Engineering an antibody Fv against a Streptomyces ANTAR domain-containing protein

Target sequence: MPTDGGSERIFELQEEVQQLKEAVVSHAVVDQAIGMIVALGRVAPDQGWAVLKDVSQHTNTKLRNVAEMILIWGRTGTMPEEIRAELEDALDRYGPTQIPGAPPER

Starting Fv, with VH and VL each numbered sequentially: VH: QVQLQESGPGLVEPSGTLSLTCAVSGGSIPSYYYWTWVRQTPGTGLEWIGEIDDTGSTNYNPSLKSRVTISVDKSKNQFSLKLSSVIAADTAAYYCARQRRQTRAPSYWGQGTLVTVSS VL: DIQMTQSPSSLSASVGDRVSITCRASQNFDINVNWYQQKPGKAPKLLINARGFLQSGVPSRVSGSGSGTDFTLTISSLQSEDFATYYCQQGRDYPLTFGQGTKVEIK

All structures and effects described here come from computational modelling of the complex, and none has been measured.

Round 1 makes the change VH R101->Q, and predicted binding is much weaker. In the starting design, this CDR-H3 arginine lies against target D92 and E105 and forms a salt bridge with E105. The glutamine variant cannot be placed reliably, so its contacts are unknown, but losing a positive charge beside acidic residues is a plausible cause.

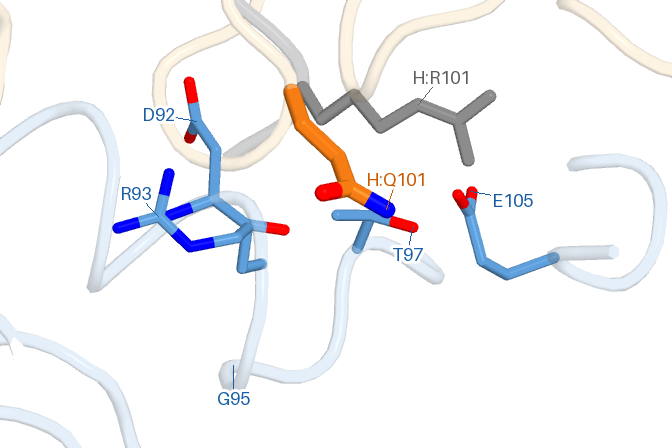
VH R101->Q overlaid on the earlier pose near target D92, T97 and E105, with the old side chain gray, the new one orange and target residues blue. Each close-up shows one of several predicted models, with close polar atoms joined by dashes; the text counts only contacts that most of the models share.

Round 2 returns to the starting design with VL R92->S, which is predicted to bind far more weakly. The arginine, in CDR-L3, rests on target P100. Serine may be too short to reach this loop, although the model finds no dependable arrangement to confirm that.

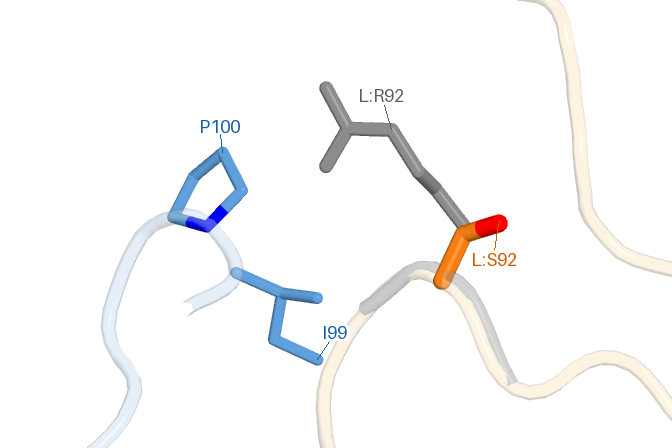
VL R92->S overlaid on the earlier pose beside target I99 and P100.

With VH R101->K in round 3, predicted binding is stronger, and the variant becomes the current lead. Lysine stays against target D92 and adds contact with T97, while the salt bridge to E105 disappears. Contacts from VH T55 to target R106 and from VL Y94 to target A102 also go. Read alongside the glutamine result, this suggests that positive charge matters here more than the particular pairing with E105.

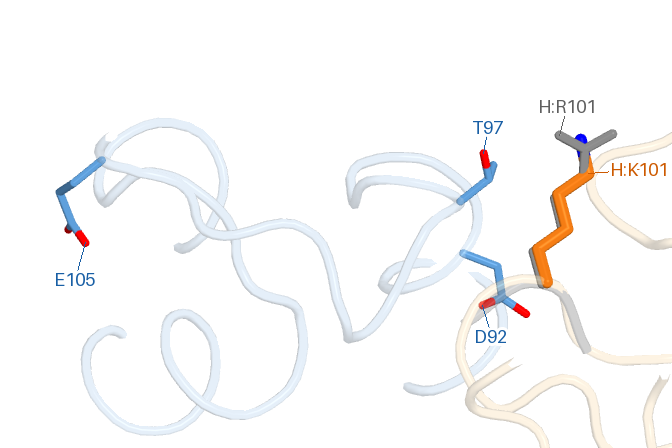
VH R101->K with target D92, T97 and E105.

Round 4 introduces VL D93->S, which is predicted to bind more weakly than the current lead. Neither side chain at this CDR-L3 position keeps a consistent contact with the target, so the contacts do not explain the loss.

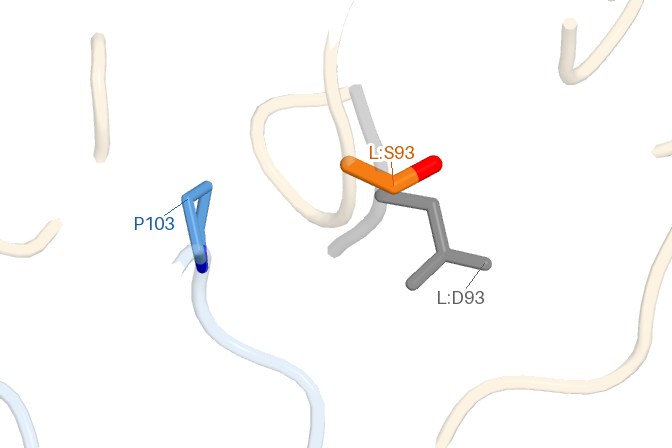
VL D93->S near target P103.

In round 5, VH R100->K makes predicted binding much weaker. This CDR-H3 arginine lies against target E88 and forms salt bridges with E88, D89 and D92, an acidic cluster on a helix. The lysine variant has no reliable placement despite keeping the charge. Arginine's broad guanidinium group can probably span neighbouring carboxylates in a way that lysine's compact amino group cannot.

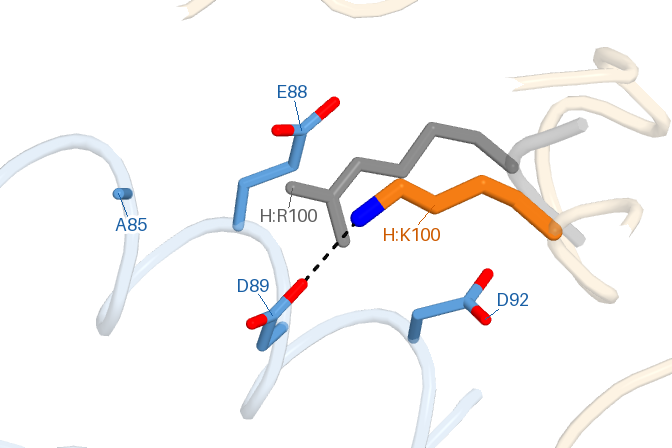
VH R100->K with target E88, D89 and D92.

Round 6 tries VH R100->E, and the design is predicted to bind far more weakly. No trustworthy complex emerges. Glutamate would remove the arginine's salt bridges and face the acidic cluster with a negative charge, which likely outweighs any relief of repulsion from nearby target R84.

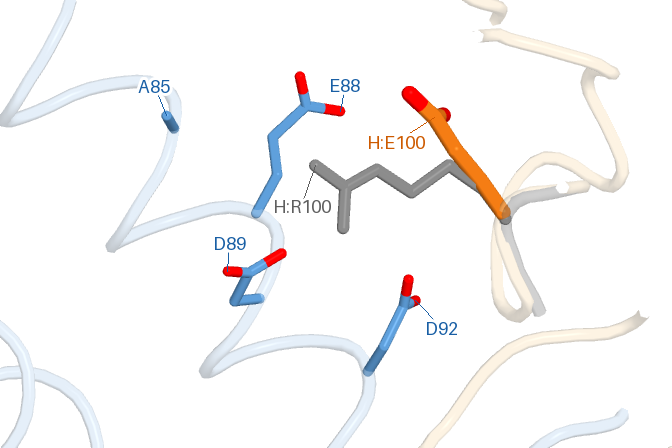
VH R100->E overlaid on the earlier pose beside target E88, D89 and D92.

Round 7 combines VH Y34->S + VH R100->H, and predicted binding is much weaker. Histidine still lies against target E88 and hydrogen bonds to D92, but the salt bridges are gone. Serine in CDR-H1 gives up the tyrosine's faint contact with target T97. Elsewhere, VL F53 gains contact with target L91 and VH Q102 stops packing against target G41. The effects of the two changes cannot be separated, though a short, mostly neutral histidine failing to replace arginine would fit the other results at VH 100.

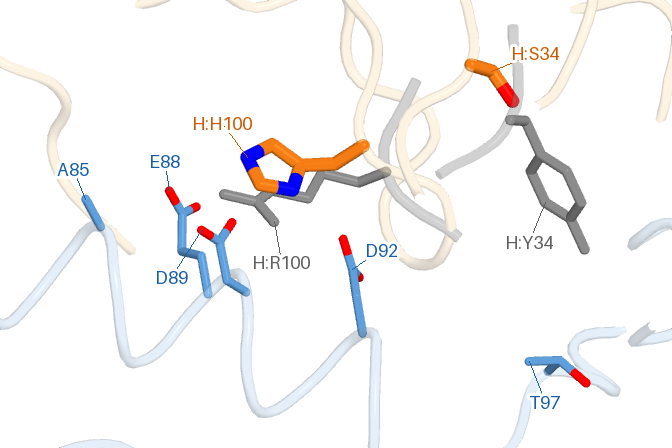
VH Y34->S + VH R100->H with target E88, D89, D92 and T97.

The round 8 variant, VL L54->I, is predicted to bind more weakly. Both residues hydrogen bond to target R84 through their own backbone, and VH R100 no longer sits close to that like-charged residue. Neither observation accounts for the loss. Isoleucine branches closer to the backbone and may suit the shape of CDR-L2 less well.

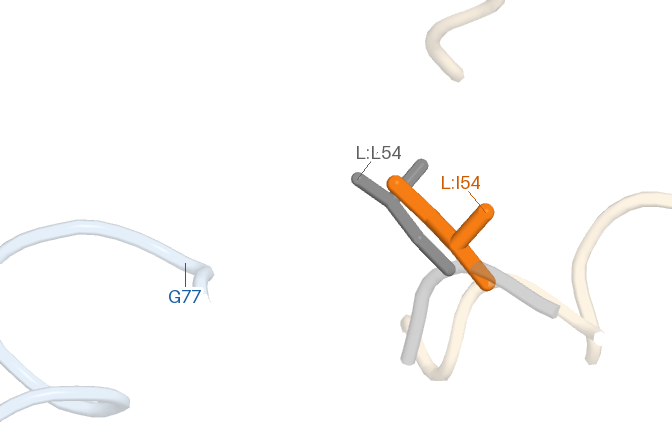
VL L54->I near target G77.

Round 9 pairs VH Q102->K + VL R51->F, and the design is predicted to bind more tightly. Both changes are carried forward in the current lead. In CDR-H3, glutamine packs against target G41 and G95 and hydrogen bonds to the backbone of G41 and P96. Lysine keeps the G41 packing and its own backbone bond to target D92, but directs its side chain to the backbone of target L91 and Y94. Carbonyl oxygens at the end of a helix, as here, are natural partners for a positive group.

In CDR-L2, phenylalanine gives up the arginine's hydrogen bond to the backbone of target L40, but packs against both L40 and L91. VL F53 also reaches L91, suggesting a fuller hydrophobic cluster. Meanwhile, VH R100 is no longer close to target R84, and VH Y32 loses its contact with target D92 and its hydrogen bond to R93. Either change, or both, could supply the gain.

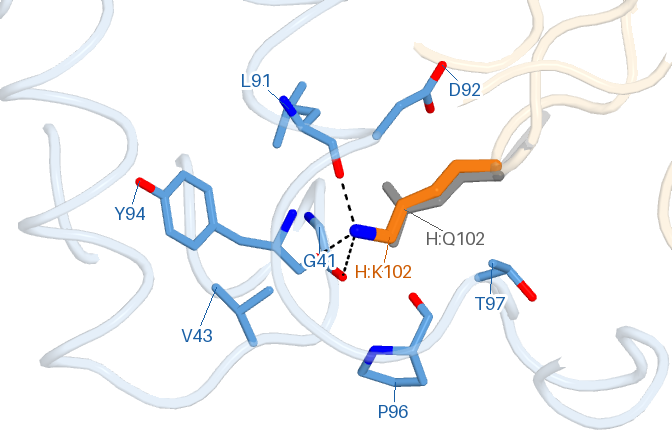
VH Q102->K with target G41, L91, D92, Y94 and P96.

In round 10, predicted binding is far weaker with VH R104->W. The CDR-H3 arginine only grazes target T97 and Q98 in the current lead, and the tryptophan variant yields no convincing complex. A rigid, bulky ring may crowd this loop, or the charge may matter, but such light contacts leave the cause open.

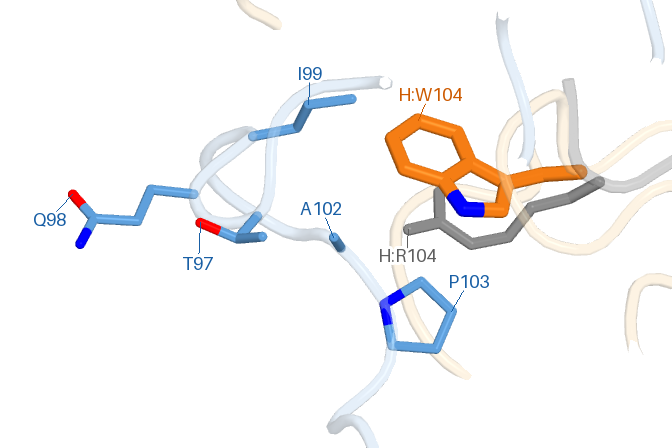
VH R104->W with target T97, Q98 and I99.

Round 11 brings VL G52->V + VL R92->L, and the pair is predicted to bind much more weakly. In the current lead, the CDR-L2 glycine just brushes target W73, while the arginine skims target P100, G101 and A102. The variant's placement is too uncertain to read. Valine could strain a turn that needs glycine, and round 2 already suggests that the arginine is hard to replace, but neither change can be singled out.

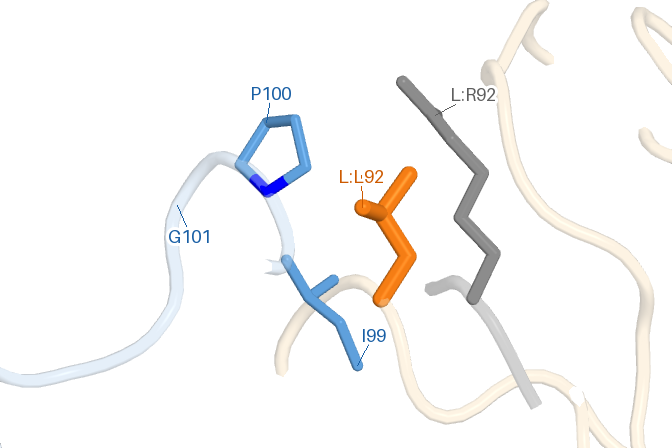
VL R92->L with target I99, P100 and G101.

Round 12 makes the change VL Y94->L, and predicted binding is about the same. The CDR-L3 tyrosine rests on target P103, whereas leucine makes no lasting contact. That packing therefore appears to contribute little. The current lead keeps its tyrosine.

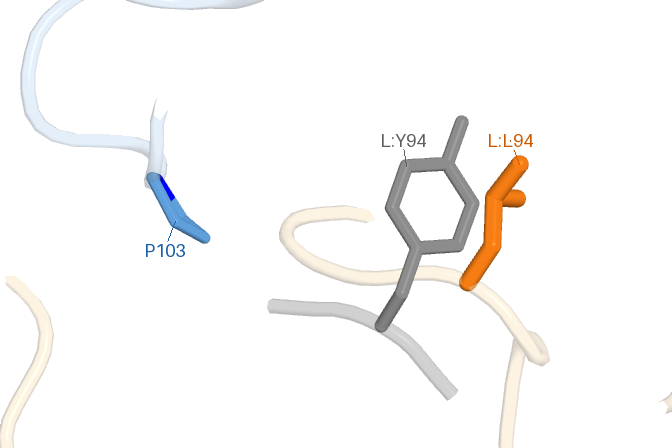
VL Y94->L beside target P103.

With VL F53->W in round 13, the design is predicted to bind more weakly. This CDR-L2 phenylalanine sits among target L40, W73, M79, R84, L87, E88 and L91. Tryptophan keeps these neighbours except for M79. The pocket seems well matched to a phenyl ring, and the larger indole probably has to sit less snugly.

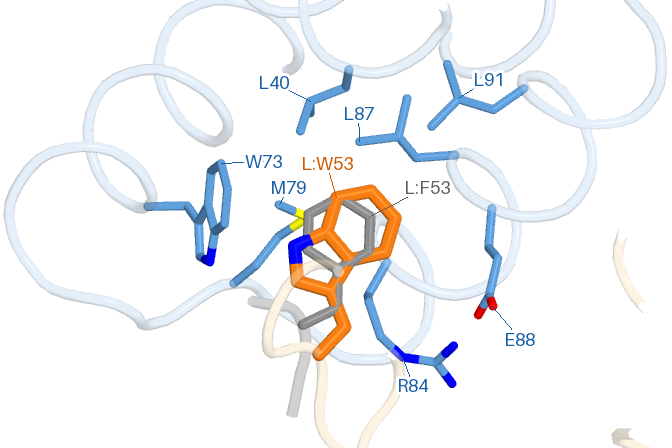
VL F53->W among target L40, W73, M79, R84, L87, E88 and L91.

Round 14 tests VL N49->A, which leaves predicted binding far weaker. This framework asparagine, just before CDR-L2, hydrogen bonds to target E88. Alanine cannot make that bond, and the model no longer settles on a binding arrangement. A likely reading is that E88, surrounded by binder residues, needs its polar partners.

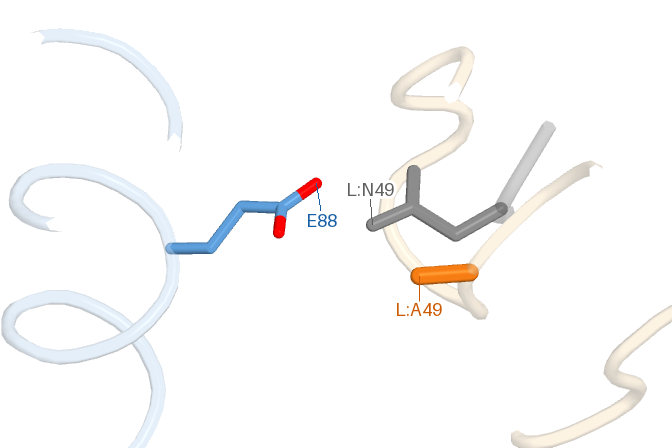
VL N49->A beside target E88.

In round 15, VH K101->R + VL Y94->F leaves predicted binding essentially unchanged. Arginine trades the lysine's contact with target T97 for packing against D92 and a salt bridge to E105, while phenylalanine rests on target I99 in place of P103. VH R100 gains a hydrogen bond to the backbone of target E88, and VH K102 loses contact with target G41. The gains and losses may offset one another, and neither change is kept.

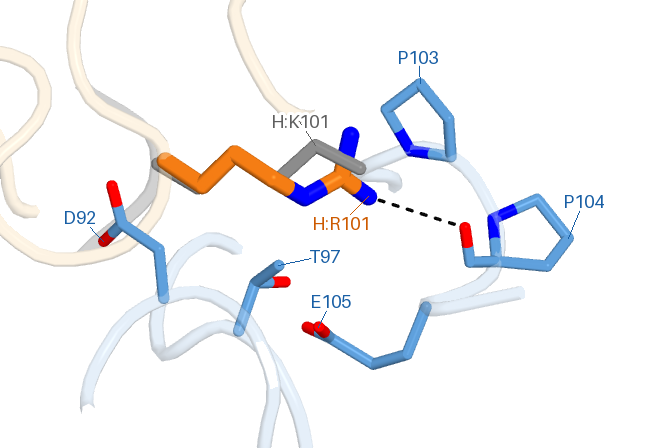
VH K101->R with target D92, T97 and E105.

Round 16 combines VH D53->N + VH K101->R, and the variant is predicted to bind about as tightly as the current lead, which stays in place. The CDR-H2 aspartate has no consistent target contact, and asparagine only grazes target R106. Arginine again replaces the T97 contact with D92 packing and the E105 salt bridge, and adds hydrogen bonds with target D92 and G95. VH K102 gains packing against target D92 but loses it against G41. A richer set of contacts need not mean stronger predicted binding.

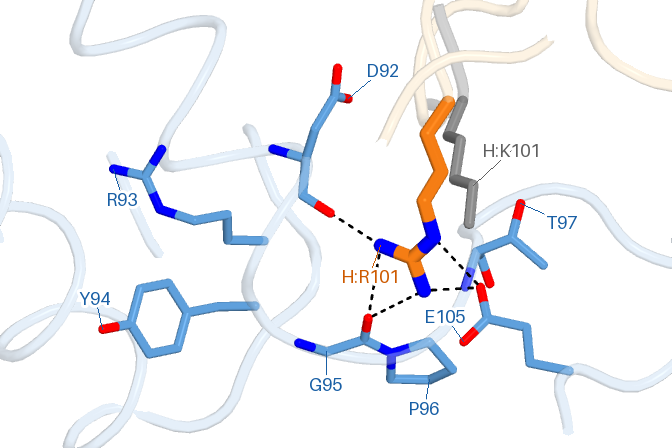
VH K101->R with target D92, G95, T97 and E105.

The best design overall is the one from round 9, carrying VH R101->K + VH Q102->K + VL R51->F. It is predicted to bind much more tightly than the starting Fv, with moderate confidence in the modelled interface.

Final sequence: VH: QVQLQESGPGLVEPSGTLSLTCAVSGGSIPSYYYWTWVRQTPGTGLEWIGEIDDTGSTNYNPSLKSRVTISVDKSKNQFSLKLSSVIAADTAAYYCARQRKKTRAPSYWGQGTLVTVSS VL: DIQMTQSPSSLSASVGDRVSITCRASQNFDINVNWYQQKPGKAPKLLINAFGFLQSGVPSRVSGSGSGTDFTLTISSLQSEDFATYYCQQGRDYPLTFGQGTKVEIK

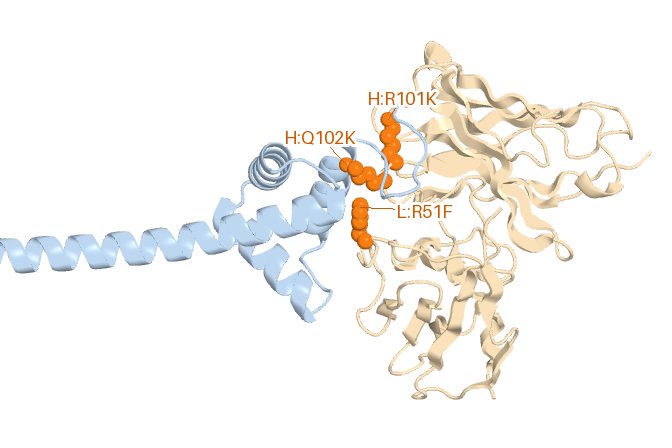
The final complex, with the target pale blue, the binder pale orange and side chains that differ from the start as orange spheres.

Against this target, the predictions favor a binder that serves both an acidic helix face and the hydrophobic patch beside it. Target E88, D89 and D92 call for arginine at VH 100, where even lysine fares poorly, with asparagine at VL 49 as a hydrogen bond partner for E88. VH Y33 and VL Q55 add bonds to the same cluster, though neither is varied. VH 101 suits a positive side chain: lysine does better in the direct comparison, while arginine is tolerated in later combinations. The patch around target L40, W73, M79, L87 and L91 prefers phenylalanine to tryptophan at VL 53. Phenylalanine at VL 51, against target L40 and L91, and lysine at VH 102, reaching the target backbone, are favored as a pair.

The predictions argue against removing or reversing the positive charge facing the acidic cluster, stripping E88 of a polar partner, or enlarging the ring in the pocket. They also favor keeping VH R104 and VL L54, R92 and D93, whose importance is not obvious from their contacts, and perhaps VL G52, which is changed only in a pair. VL 94, beside the target's proline-rich tail, appears more tolerant of substitution.